# Designing a minibinder for a Linum Rad60/SUMO-like protein

The target is a Rad60/SUMO-like domain-containing protein from Linum.

Target sequence: MAQPEDVEISSGDSGGAGPSQPMIALAIKGQDGEVLHFMVNIHKPIKKLLLNYCQKKLLDLKLLTFLINQRNFDHRKTPAELGLKDRELIVVVMTNYGG

Starting binder: SEEEEEEEEEEEEEELYEELLKELEREMKELFSRYGQTVEYDDDDILVFTPPGGLSDEEREEFLNEMKRIMNRFKNNRSIFEFLKDIYEEVKAQ

Here is the predicted structure of the unmutated complex.
């Protein structure tokens, strides 16, 4: 059986990930330009990663917007459910409440 | 049967992958600590790498040479190799 080794929620083989690996690489880039690099389980809700990032940066999750390819995403979903590929970049911006 | 044999191999690969991640953490933690940085394994679900910044040219060359050595150890795992390469290129571009 082919096993997930890419970030596109594929169980098949790909050039982005090795076989039989439940972990993917994700990077989070803050507005200060600092990038933190993570390896996370593709079957765990991504909110855990975002909370870990906020803790390390001393930020409040409620004040931030996380974007993948310039779009919001549901934090309760796993990387697998979101179709994230290996080495995906998450960008952090301050949430705009009033323009 | 081949299906049963593949299931046993898949389970063994998962155990080897876990050992590989522990080795990666150990190697990277040793390197990063020389530059005041951390590698953390949070709740067994998240491995966090904070690459060094503000290195002198000599420190950056030394760091990158050590990264190449570590990357070579993991060259047979494309996901880990490409992950390390991203860190390598980020530090190189500083």
């Amino acid at each position: 059986m082919a096993q997930p080794e890419d970030v596109e929620i594929s169980s098949g083989d790909s050039g982005g990930a090795g076989p039989s690996q439940p972990m993917i690489a994700l990077a989070i880039k803050g507005q200060d330009g600092e990038v933190l690099h993570f390896m996370v389980n593709i079957h765990k809700p991504i909110k855990k990663l975002l909370l870990n990032y906020c803790q390390k940066k001393l930020l409040d999750l409620k004040l931030l917007t996380f974007l993948i390819n310039q779009r919001n995403f549901d934090h309760r979903k796993t990387p697998a459910e979101l179709g994230l590929k290996d080495r995906e970049l998450i960008v952090v911006v301050m949430t705009n409440y009033g323009g | 049967s081949e299906e049963e044999e593949e299931e046993e191999e898949e389970e063994e690969e998962e155990e080897l992958y876990e050992e590989l991640l522990k080795e990666l953490e150990r190697e990277m933690k040793e390197l990063f600590s020389r530059y005041g940085q951390t590698v953390e394994y949070d709740d067994d679900d998240i491995l966090v790498f904070t690459p060094p910044g503000g290195l002198s040219d000599e420190e950056r060359e030394e760091f990158l040479n050590e990264m190449k050595r570590i990357m070579n150890r993991f060259k047979n795992n494309r996901s880990i190799f490409e992950f390390l390469k991203d860190i390598y290129e980020e530090v190189k571009a500083q």

Nothing here was tested in a lab: the structures and all effects on binding are computed predictions.

1. What does F49H do to the binder's predicted affinity? It lowers it. In the binder's second strand, F49 rests against target H37 and shares a backbone hydrogen bond with it. Histidine only grazes that residue, and the backbone bond from binder L47 to target M39 also disappears. The smaller, more polar ring probably loosens the pairing between binder and target strands.

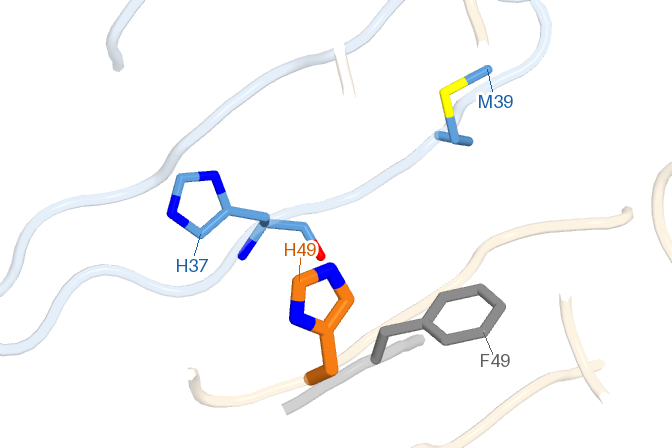
F49H beside target H37 and M39, with the old side chain gray, the new one orange and target residues blue. Only one of the repeated predictions is pictured each time, with dashes for its possible hydrogen bonds; the description keeps to bonds found in a majority of the models.

2. Would T50V be a gain or a loss for predicted binding? Neither. In the loop after that strand, threonine just brushes target E34 and L36. Valine, similar in size but nonpolar, settles against L36, apparently too small an addition to matter. The starting design remains the reference.

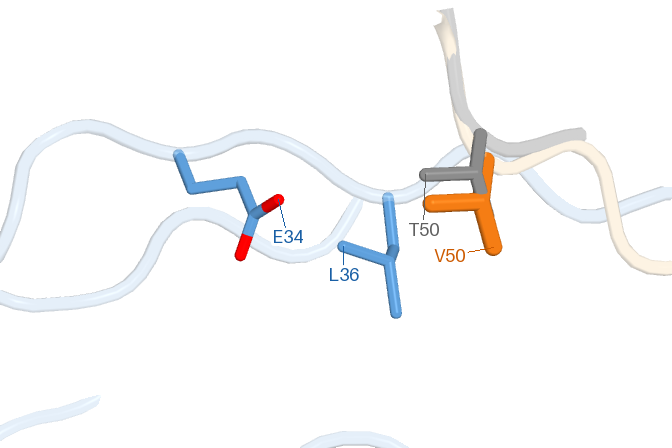
T50V with target E34 and L36.

3. Is the I46V/P51E variant expected to bind worse? Yes, worse. In the reference, strand residue I46 nestles among target F38, V40, K48 and N52, while loop residue P51 leans on target H37. The variant cannot be placed reliably, so its contacts are unknown. Trimming a hydrophobic side chain or swapping a rigid proline for a charge could each be responsible.

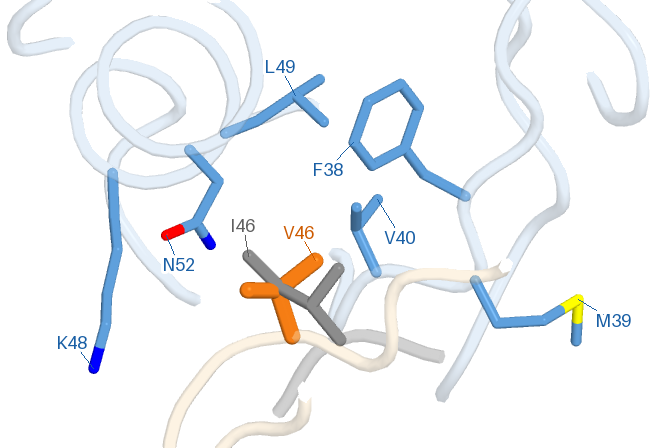
I46V among target F38, M39, V40, K48, L49 and N52.

4. Is N77H predicted to be beneficial, detrimental or neutral? Neutral. This loop asparagine only skims target Q21, and histidine finds no lasting partner, which suggests the position contributes little.

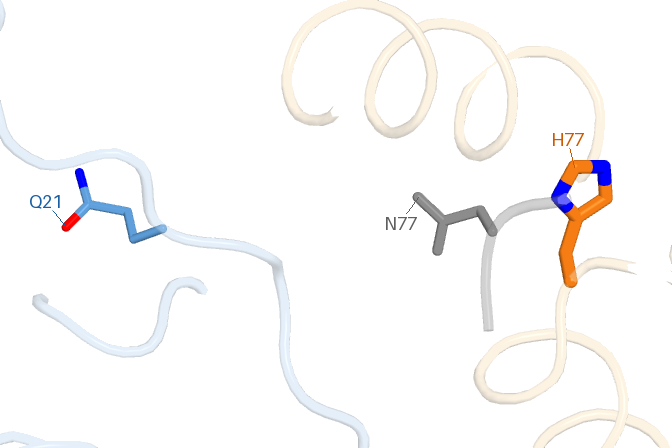
N77H near target Q21.

5. True or false: L21S/R78L is predicted to favor binding over the reference. False, it disfavors binding. In the first helix, L21 lies against target M23 and M39, whereas serine hardly reaches M23. Position 78, in the third helix, has no steady hold on the target either way. Lost hydrophobic cover for the methionines is a plausible cause, but the two changes are not separated.

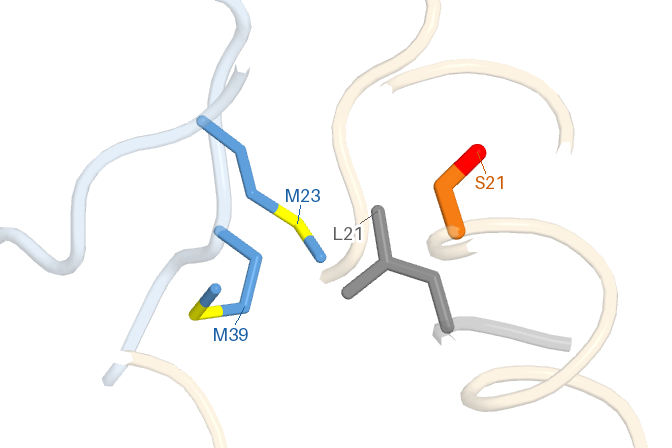
L21S with target M23 and M39.

6. How does I80H affect predicted affinity? It holds about steady. Isoleucine and histidine alike make only glancing contact with target M39 from the third helix. Elsewhere the binder gains some packing and loses salt bridges to target K56 and R87, effects that may offset each other.

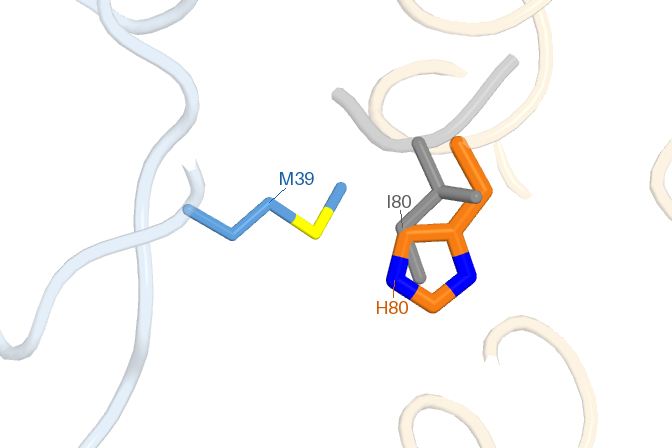
I80H near target M39, with the old binder laid onto the new pose.

7. Does the model make L47M a gain or a loss? A large gain, and this variant becomes the reference. Both residues make the second strand's backbone hydrogen bond to target M39, so the position's own contacts do not explain the result. However, binder D45 adds a backbone bond to target N41, and binder F83 now reaches target F38. Flexible, unbranched methionine may let the strands pair more fully.

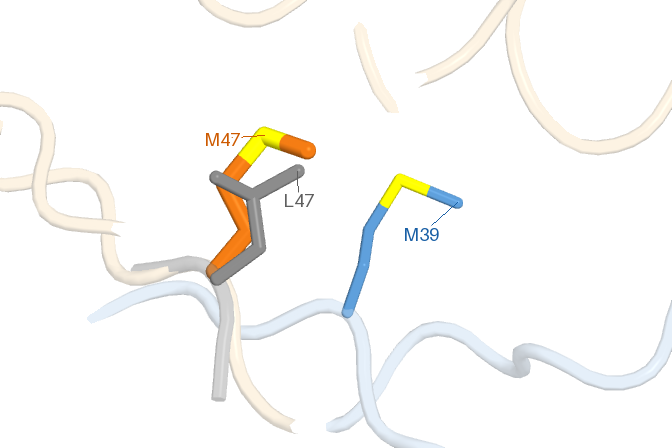
L47M beside target M39.

8. Is the V48T variant predicted to bind worse? No, far better, so it takes over as the reference. This strand valine sits against target F38 and K56. Threonine keeps both contacts and adds a hydrogen bond to target N52. The binder also shifts, with its D44 replacing its D45 in a salt bridge to target K48. Threonine's valine-like shape and added hydroxyl seem well suited to a spot where an aromatic ring meets polar helix residues.

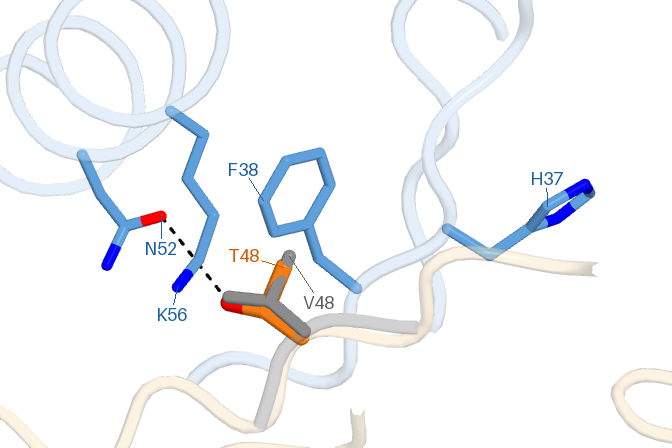
V48T with target H37, F38, N52 and K56.

9. Which word fits the prediction for S79L: beneficial, detrimental or neutral? Detrimental. This third-helix serine hydrogen-bonds to target D86. Leucine instead presses against target M23, M39 and D86, and binder D45 loses a hydrogen bond to target N41. Crowding a carboxylate with a bulky nonpolar group may cost more than the extra packing returns.

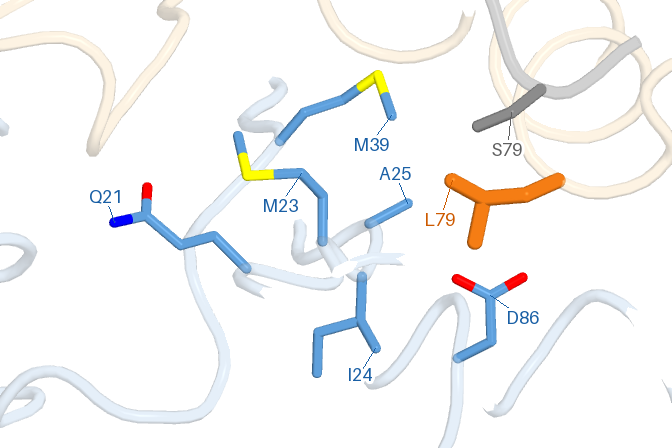
S79L among target Q21, M23, I24, A25, M39 and D86.

10. True or false: E6D should favor binding in the model. False, binding is essentially unaffected. The change shortens a first-helix side chain while keeping its charge, and neither version engages the target.

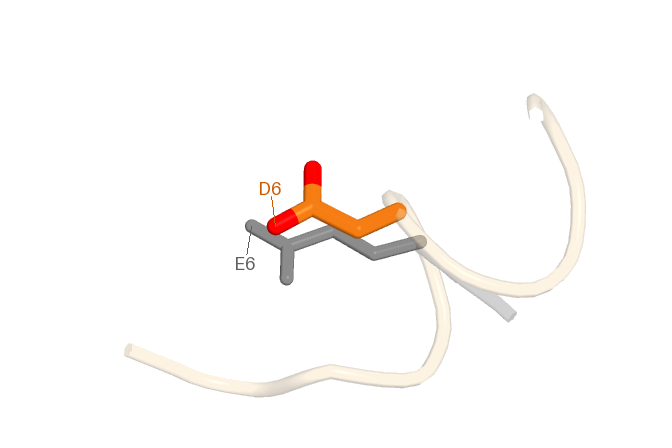
E6D, with the old binder laid onto the new pose and no target residue close enough to draw.

11. What does G53R/E90T do to predicted affinity? It raises it, and both changes enter the reference. Loop residue G53 has no stable contact, but arginine forms a salt bridge with target D32, hydrogen-bonds to its backbone and lies along target E34. In the third helix, T90 keeps the glutamate's hydrogen bond to target H37 without its packing. The pose moves, bringing binder L21 onto target M39 and binder T50 onto target L36, while binder S79 releases target D86. A positive charge beside two acids makes chemical sense, though neither change is tested alone.

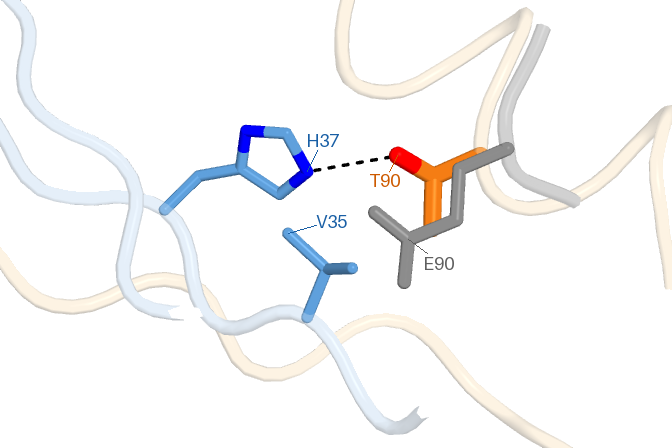
E90T with target V35 and H37, the old binder laid onto the new pose.

12. Would Y17L be a computed gain or loss? Neither, and the reference stands. The first-helix tyrosine touches target M23, while the shorter leucine loses that contact and binder L21 slips off target M39. This patch appears to tolerate some loss of packing.

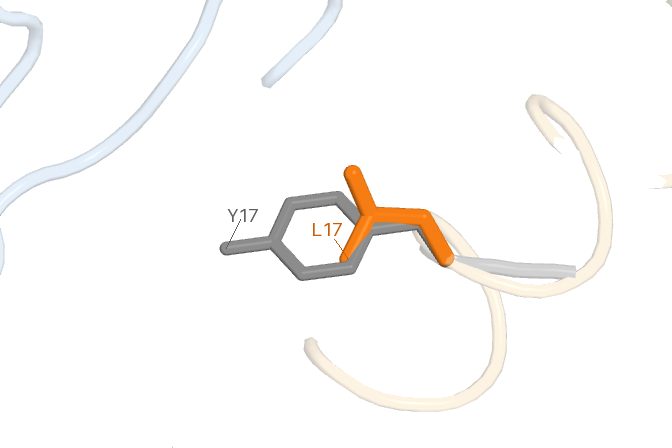
Y17L, with the old binder laid onto the new pose and no target residue within drawing range.

13. Is the F49L variant expected to bind worse? Yes. Leucine preserves the strand's backbone bond to target H37 but gives up the side-chain packing, and binder R53 loses its salt bridge to target D32. Together with F49H, this suggests that neither hydrophobicity nor a ring is enough alone, and that phenylalanine's broad nonpolar face matters.

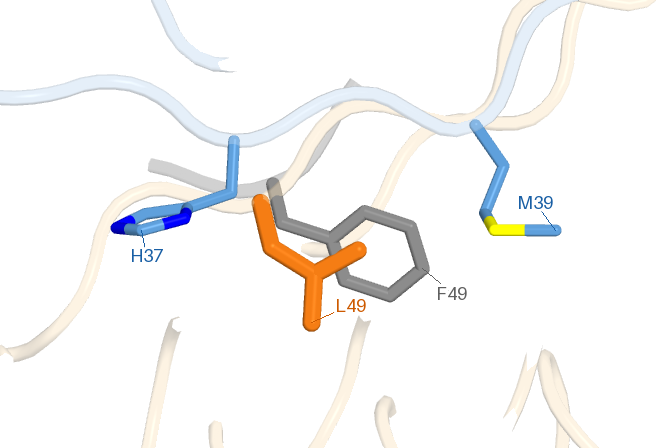
F49L beside target H37 and M39.

14. Does F49P/R78G come out beneficial, detrimental or neutral for predicted binding? Strongly detrimental. Proline lacks both the aromatic ring and a backbone NH, and it loses the hydrogen bond and nearly all contact with target H37. Binder T48 also lets go of target N52. Position 78 still has no regular target partner. Disrupted strand pairing is the likely cause, though glycine could also weaken the third helix.

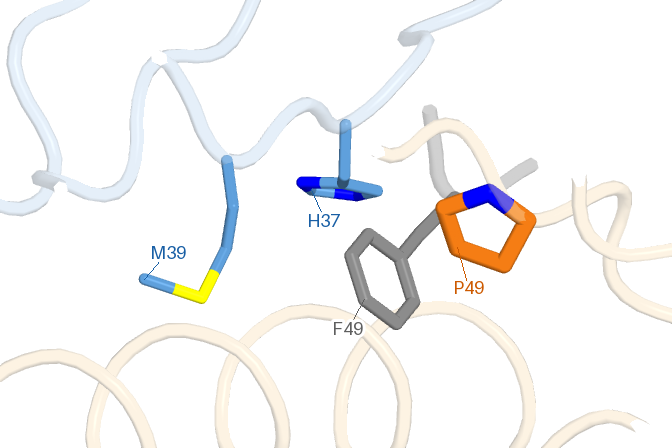
F49P beside target H37 and M39.

15. True or false: E5M is predicted to favor binding. False, it makes no real difference. Neither glutamate nor methionine holds the target from this early turn of the first helix, so the added hydrophobic surface appears to go unused.

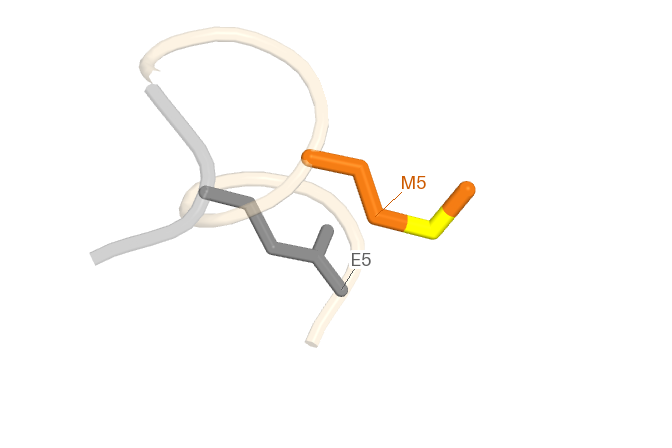
E5M, with the old binder laid onto the new pose and no target residue near enough to show.

16. What does E9D/R78K do to modelled affinity? Nothing meaningful. These changes in the first and third helices both preserve charge, and neither position keeps a consistent target contact before or after.

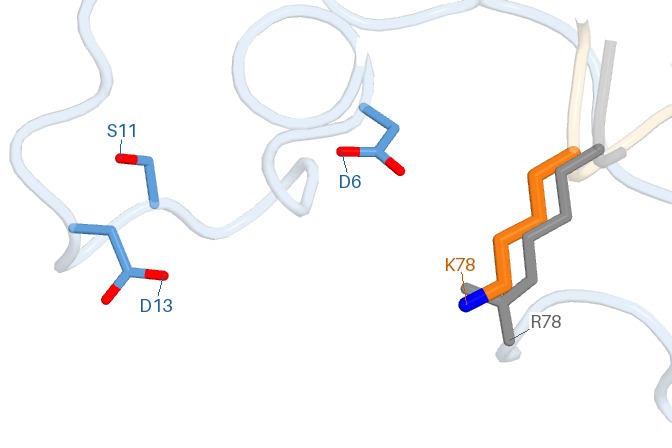
R78K with target D6, S11 and D13.

17. Would Y41I be a predicted gain or loss? Neither. The first-strand tyrosine makes only faint contact with target M23, and isoleucine has no steady contact. Binder M47 gains packing against target M39, while binder D45 loses its salt bridge to target K44 and binder D44 hydrogen-bonds there instead. These small trades seem to even out.

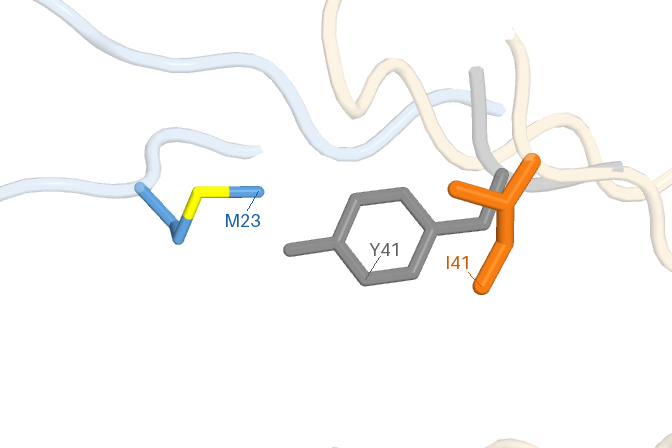
Y41I near target M23.

The best design carries L47M/V48T/G53R/E90T. It is predicted to bind far better than the starting design, with a confidently modelled interface.

Final binder: SEEEEEEEEEEEEEELYEELLKELEREMKELFSRYGQTVEYDDDDIMTFTPPRGLSDEEREEFLNEMKRIMNRFKNNRSIFEFLKDIYETVKAQ

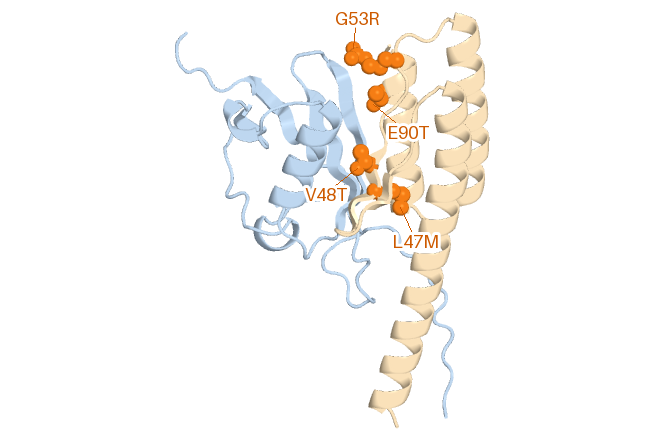
The final complex, with the target pale blue, the binder pale orange and side chains that differ from the start as orange spheres.

So what does this target want? The predictions favor a binder strand paired with target H37 to M39 through backbone bonds from positions 47 and 49. They favor methionine over leucine at 47, threonine at 48 to touch target F38 while hydrogen-bonding to target N52, and phenylalanine at 49 against target H37. Binder I46 and P51 are worth keeping, since replacing them together lowers predicted affinity.

Around this strand, the favored design pairs opposite charges. Binder E40, D44 and D45 meet target K56, K48 and K44, and binder E82 and D86 meet target R87. Binder R53 reaches target D32, a contact introduced together with T90, which hydrogen-bonds to target H37. Hydrophobic binder residues L21, F83 and I87 cover target M39, A25, F38 and H37. Most of these supporting contacts are not tested individually.

The predictions argue against histidine, leucine or proline at binder position 49, leucine in place of the small polar S79, and the L21S/R78L pair. The changes tried at binder positions 5, 6, 9, 17, 41, 50, 77 and 80 do little, while the largest predicted gains come from subtle changes within the paired strand.